# Minibinder edits against octopus MIB2-like E3 ligase

The target is E3 ubiquitin-protein ligase MIB2-like isoform X3 from Octopus vulgaris.

Target sequence: MFISVRPKVEDKASQTEAQPLDILTLEVKHLHRVSKKLAGKWQQLGRELEITQDDLEIIKIDHSYSVMEQGFQMLLKWFRGCDPAKRTPQTLKEALDETECYTAAECLLSDFS

Starting binder: MSLLEIVILIERIILMTLLQIMIIIIKILEAKGDDELRLKSYKLYVKIEKRIRKIFKKIREKVYEEEKKENQ

Computed backbone of the complex, before any changes:
Amino acid sequence: MFISVRPKVEDKASQTEAQPLDILTLEVKHLHRVSKKLAGKWQQLGRELEITQDDLEIIKIDHSYSVMEQGFQMLLKWFRGCDPAKRTPQTLKEALDETECYTAAECLLSDFS
Amino acid sequence: MSLLEIVILIERIILMTLLQIMIIIIKILEAKGDDELRLKSYKLYVKIEKRIRKIFKKIREKVYEEEKKENQ
């Protein structure tokens, strides 16, 4: 059943659909587990998730002694600020794949099996 | 059910099947301790997944154009 009340056929054809992880709910526990596997790639991932460079620098300074915490705080900022329609495991997996965070992507997939 | 809806369902089934296969492979290779092969397998899965999405994007666009003609 489509959620859209007025489906735009062009939008369906060009932008969407059949994303297996979009129908699942992303939770903060998933972000924490992913952050354990990011190490130094958390800033690159943050840019892929469209977090501003200014915000990345603030997070780096505020959590200067824990790279894992920097990654978690970046993910949490994305999670709180992103479009609810994009707050999905699929969006996060795609960003992880693009930034070559494959171990974190595997971990994310295992959480939904 | 429209043809477009059928295509979306088929794509979802294929991608879900591929995902389940990859999860099984991850678990087997974790048990064997072969981290190098596990990583290589995941990279291949990512390439296959992207290719499938590109193919189905083209199919959805073609079906949309056919349905657009029917509504004229």

All structures and binding outcomes here are computed predictions, with no affinity measurements behind them.

## Arginine 38 to phenylalanine

Changing arginine 38 to phenylalanine makes a poorer predicted binder than the starting design. Arg38, on the binder's second helix, lies against target Glu106 and forms a salt bridge with it. Phenylalanine cannot pair with that charge, a plausible cause, though the new complex is too uncertain to interpret. The starting design remains the current lead.

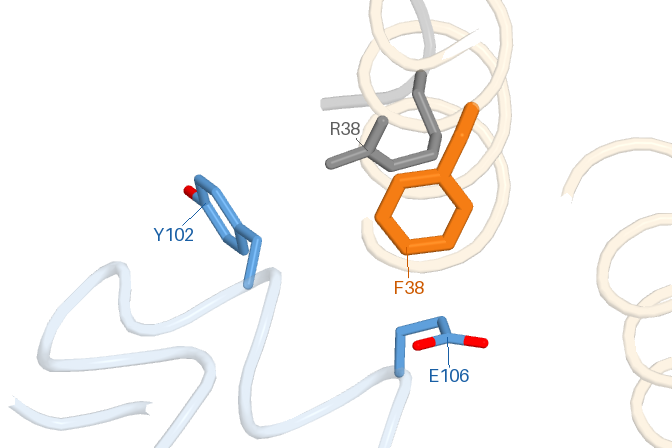
Arginine 38 to phenylalanine near target Tyr102 and Glu106, with the old side chain gray, the new one orange and target residues blue. Each close-up shows one of several predicted models, with close polar atoms joined by dashes; the text counts only contacts that most of the models share.

## Leucine 19 to alanine

Leucine 19 to alanine, on the first helix, is predicted to be tolerated. The short side chain no longer reaches target Leu109, and the binder shifts. Binder Met16, Ile23 and Tyr45 lose packing, while its Tyr42 meets target Lys93 and its Glu49 hydrogen-bonds to target Gln90. These changes may offset each other. Leucine stays.

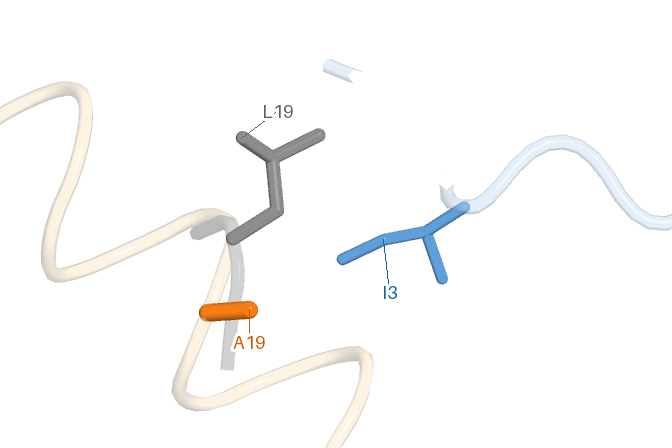
Leucine 19 to alanine with target Ile3, the old binder overlaid on the new pose.

## Leucine 15 to glutamine

With leucine 15 changed to glutamine, computed binding goes up. This first-helix leucine rests on target Pro20, whereas glutamine finds no lasting partner. The binder moves, and its Glu49 loses a salt bridge to target Lys93. The contacts do not explain the gain. This design becomes the current lead.

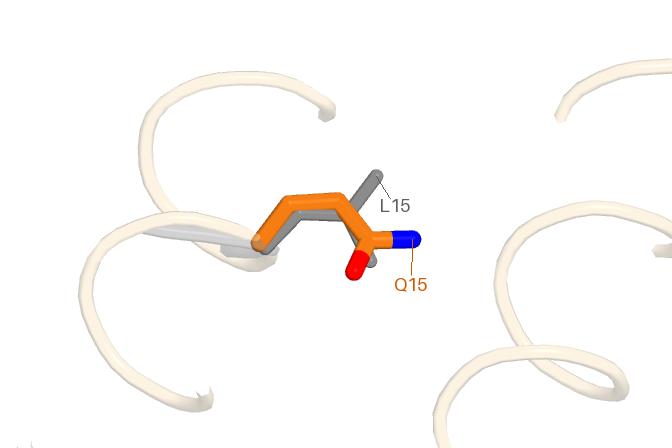
Leucine 15 to glutamine, the old binder overlaid on the new pose, with no target residue close enough to draw.

## Arginine 12 to glutamine

Arginine 12 to glutamine is predicted to bind much more tightly. In the current lead, this first-helix arginine pairs with target Asp22; glutamine instead sits against target Ala18. As the binder shifts, its Gln15 settles on target Pro20, and its Glu11 and Lys27 hydrogen-bond to target Gln19 and Ser113, respectively. A shorter, neutral side chain may let the helix seat better. The edit is kept.

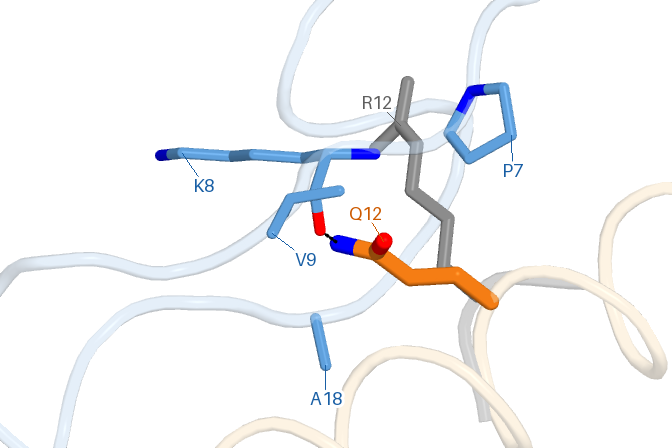
Arginine 12 to glutamine with target Pro7, Lys8, Val9 and Ala18, the old binder overlaid on the new pose.

## Tyrosine 45 to lysine

Tyrosine 45 to lysine sends computed binding sharply down. The second-helix tyrosine lies against target Lys93, and its replacement puts a positive charge beside that lysine. The binder shifts, and its Arg53 loses packing on target Glu94. Loss of the ring and repulsion may both contribute. Tyrosine stays.

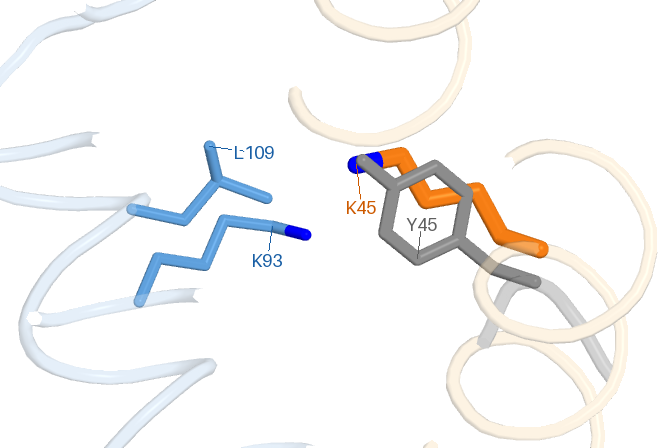
Tyrosine 45 to lysine beside target Lys93 and Leu109.

## Glutamate 11 to tyrosine

Glutamate 11 to tyrosine is predicted to be very damaging. This first-helix glutamate hydrogen-bonds to target Gln19, while tyrosine holds no consistent contact and the binder adopts a different pose. The carboxylate, a good acceptor for a glutamine amide, probably helps position the helix. The current lead is unchanged.

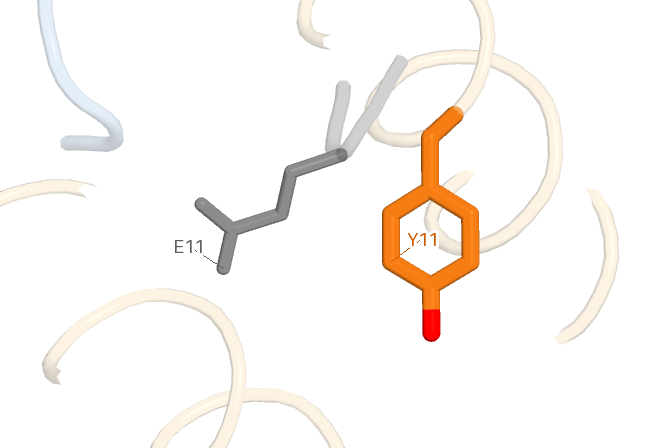
Glutamate 11 to tyrosine, the old binder overlaid on the new pose, with no target residue close enough to draw.

## Glutamine 12 to lysine

Changing glutamine 12 to lysine gives a far poorer predicted binder. Packing on target Ala18 gives way to a glancing contact with target Asp22. The binder shifts and gains polar contacts elsewhere, but its Glu11, Gln15 and Lys27 lose those that arrived with Gln12. Like arginine, this long, positive side chain seems to draw the helix into a less favorable position. Glutamine stays.

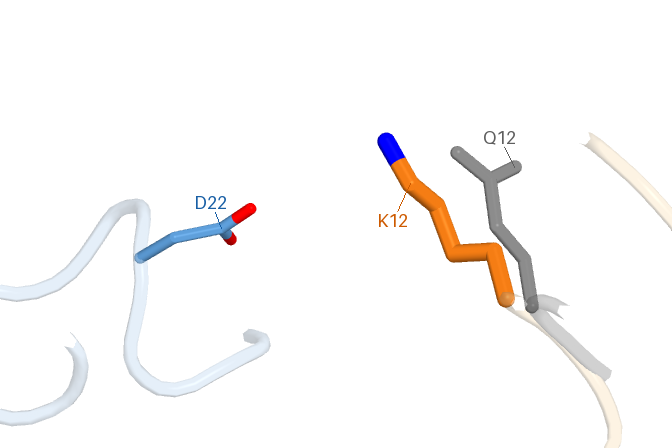
Glutamine 12 to lysine near target Asp22, the old binder overlaid on the new pose.

## Glutamine 20 to arginine

Glutamine 20 to arginine leaves computed binding about level. Neither side chain engages the target consistently from this first-helix position. The pose shifts, bringing binder Leu4 against target Lys12 and binder Tyr64 against target Ala13, without evident benefit. The edit is not kept.

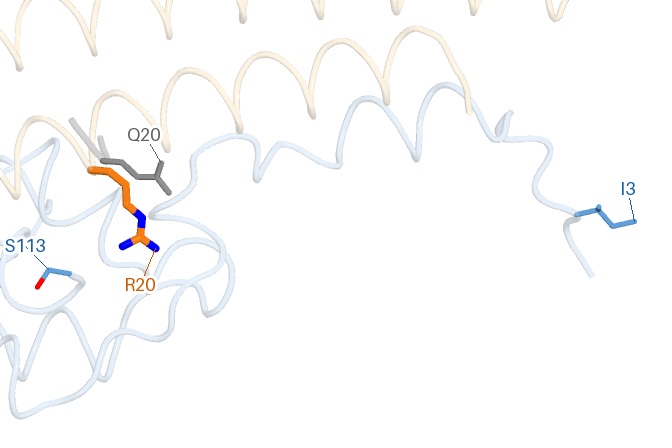
Glutamine 20 to arginine with target Ile3 and Ser113.

## Glutamine 15 to methionine

Glutamine 15 to methionine is expected to hurt greatly. In the current lead, binder Gln15 hydrogen-bonds to target Gln19 and rests on target Pro20; methionine does neither. The binder shifts, gaining packing farther along the helix, but its Glu11 and Met16 lose those same target partners. Since leucine also trails glutamine, a polar amide appears to suit this position better than a hydrophobic chain. Glutamine stays.

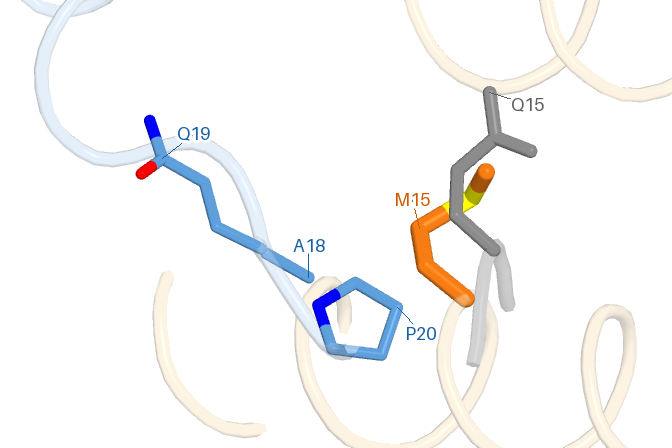
Methionine replacing binder glutamine 15 near target Ala18, Gln19 and Pro20.

## Methionine 22 to glutamine

Methionine 22 to glutamine is predicted to be advantageous. Neither residue has a stable target contact from this spot on the first helix, and the new packing is distant, between binder Tyr64 and target Lys12. The reason for the improvement is unclear. This design becomes the current lead.

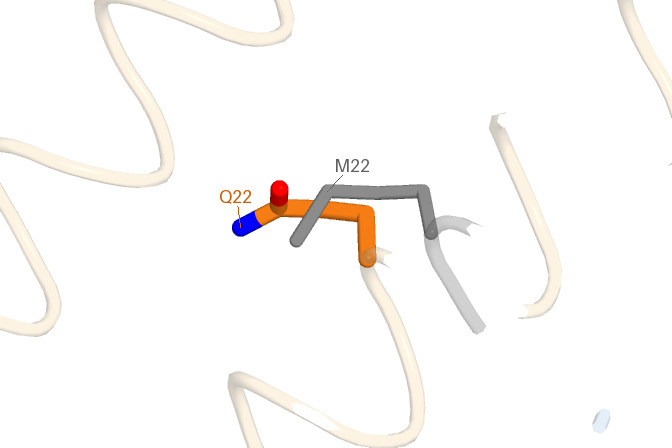
Methionine 22 to glutamine, with no target residue close enough to draw.

## Isoleucine 24 to threonine

Computed binding is essentially unchanged by isoleucine 24 to threonine. This first-helix position makes no lasting target contact with either residue, which probably explains why a smaller, more polar side chain matters little. The current lead stands.

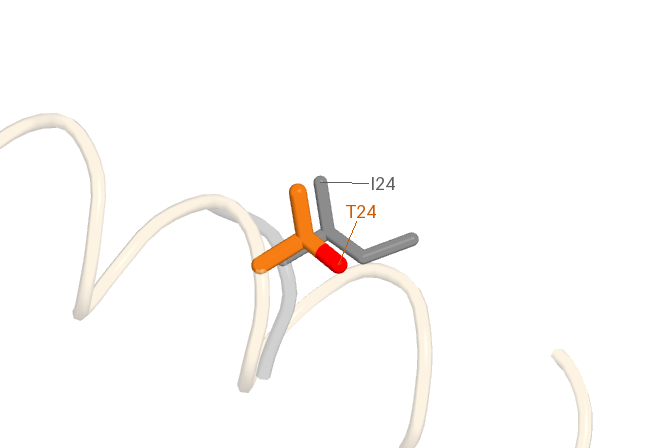
Isoleucine 24 to threonine, with no target residue close enough to draw.

## Lysine 50 to alanine

Lysine 50 to alanine is predicted to be tolerated. It removes a salt bridge from the second helix to target Glu98, and binder Tyr45 and Tyr64 lose packing on target Lys93 and Lys12. The bridge appears dispensable, perhaps because water competes for both charges. Lysine is retained.

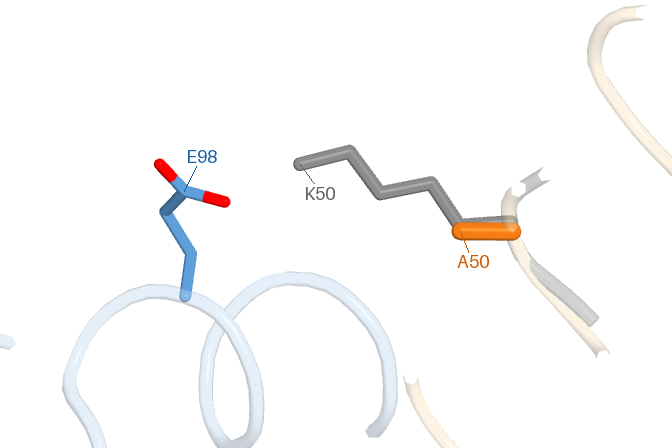
Lysine 50 to alanine near target Glu98.

## Arginine 53 to leucine

With arginine 53 changed to leucine, the design is predicted to bind more weakly. From the second helix, arginine lies against target Gln19 and Glu94 and forms a salt bridge with the latter; leucine only grazes Gln19. Binder Glu11, Gln12 and Glu49 lose hydrogen bonds, although its Tyr45 gains one. Arginine's reach and charge may support this wider polar network, and it stays.

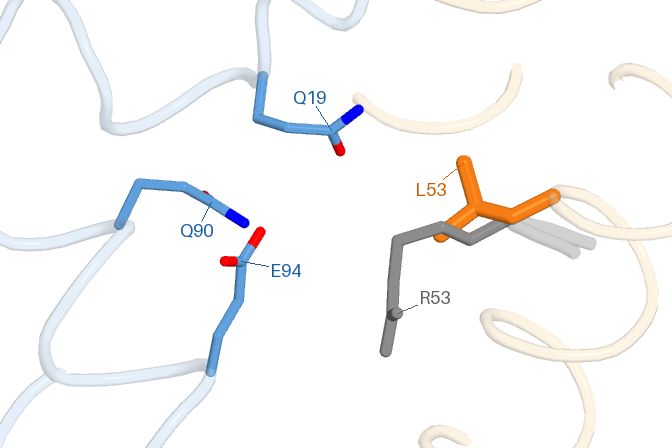
Arginine 53 to leucine near target Gln19, Gln90 and Glu94.

## Leucine 19 to isoleucine, isoleucine 24 to threonine, isoleucine 55 to lysine and tyrosine 64 to phenylalanine

Together, leucine 19 to isoleucine, isoleucine 24 to threonine, isoleucine 55 to lysine and tyrosine 64 to phenylalanine make a better predicted binder. Binder Ile19 keeps leucine's hydrophobic contacts with target Leu21 and Leu109, while positions 24 and 55 remain without regular partners. On the second helix, Phe64 rests on target Asp11, whereas tyrosine meets target Lys12 and Ala13. Binder Gln22 now reaches target Leu109, and binder Tyr45 loses packing on target Lys93. No single edit can take the credit, and Thr24 alone is neutral. All four enter the current lead.

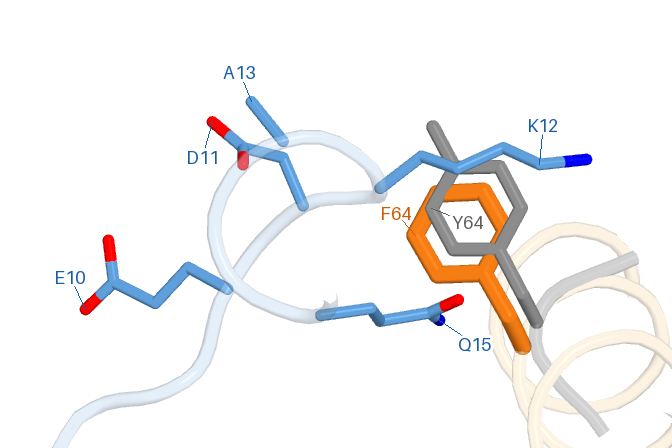
Tyrosine 64 to phenylalanine near target Glu10, Asp11, Lys12, Ala13 and Gln15.

## Arginine 38 to tryptophan

Computed binding goes down steeply with arginine 38 to tryptophan. The ring lies against target Tyr102 and Glu106 but cannot form the salt bridge. Binder Glu30 now sits near the like-charged Glu106, and binder Gln22 leaves target Leu109. Alongside the phenylalanine result, this suggests that aromatic packing cannot replace positive charge here. Arginine stays.

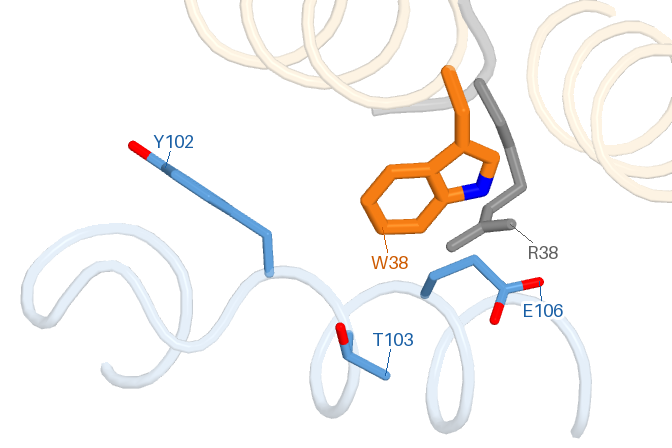
Arginine 38 to tryptophan near target Tyr102, Thr103 and Glu106.

## Tyrosine 45 to glycine

Tyrosine 45 to glycine is predicted to bind far more weakly. Tyrosine only brushes target Lys93 and Leu109 in the current lead, yet without it binder Ile19, Gln22 and Arg53 lose packing on target Leu21, Leu109 and Gln19, respectively. Given the lysine result, the ring may brace the surrounding interface; glycine may also loosen the helix. The edit is dropped.

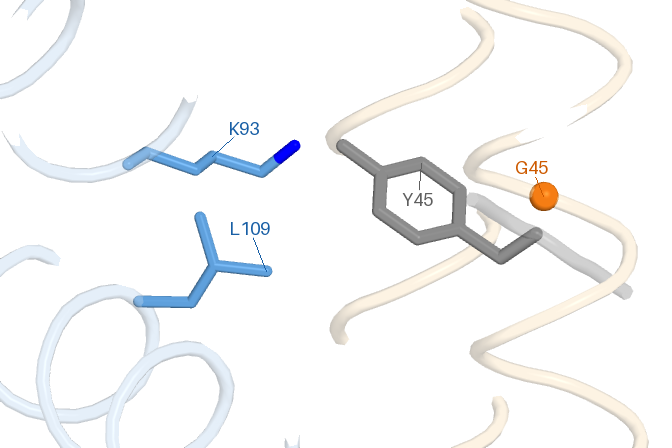
Tyrosine 45 to glycine near target Lys93 and Leu109.

## The final design

The best design carries Gln12, Gln15, Ile19, Gln22, Thr24, Lys55 and Phe64. It is a far better predicted binder than the start, with a confidently modelled interface.

Final binder: MSLLEIVILIEQIIQMTLIQIQITIIKILEAKGDDELRLKSYKLYVKIEKRIRKKFKKIREKVFEEEKKENQ

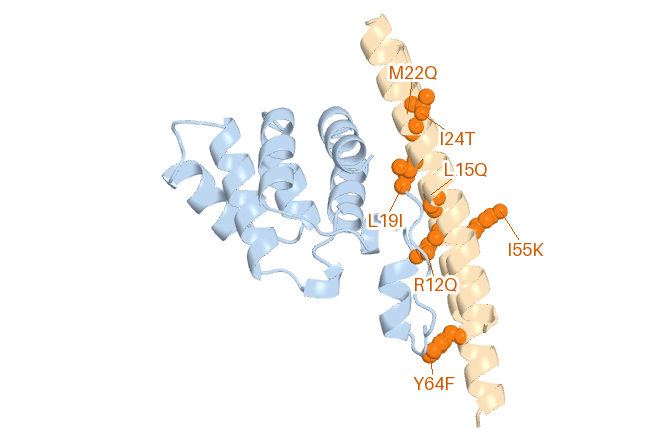
The final complex, target pale blue and binder pale orange, with side chains that differ from the start as orange spheres.

## What the target wants

Against target residues 17 to 20, the predictions favor polar side chains on the first helix. Binder Glu11 hydrogen-bonds to target Gln19, Gln12 bonds to the backbone of target Glu17, and Gln15 rests on target Pro20. They disfavor tyrosine at 11, arginine or lysine at 12, and leucine or methionine at 15.

On the second helix, they favor arginine at 38 and 53, paired with target Glu106 and Glu94, over the hydrophobic replacements tried. Tyrosine at 45 is favored over lysine or glycine despite its light contact. The salt bridge from binder Lys50 appears optional.

Binder Ile19 and Ile23 cover target Leu109, although alanine at 19 is tolerated in the starting design. Binder Tyr42 hydrogen-bonds to target Asp97 and lies against target Tyr102, Ala105 and Glu106, but its importance is untested. The predictions prefer glutamine to methionine at 22, are indifferent to the single edits at 20 and 24, and support Ile19, Lys55 and Phe64 only as part of a combined change.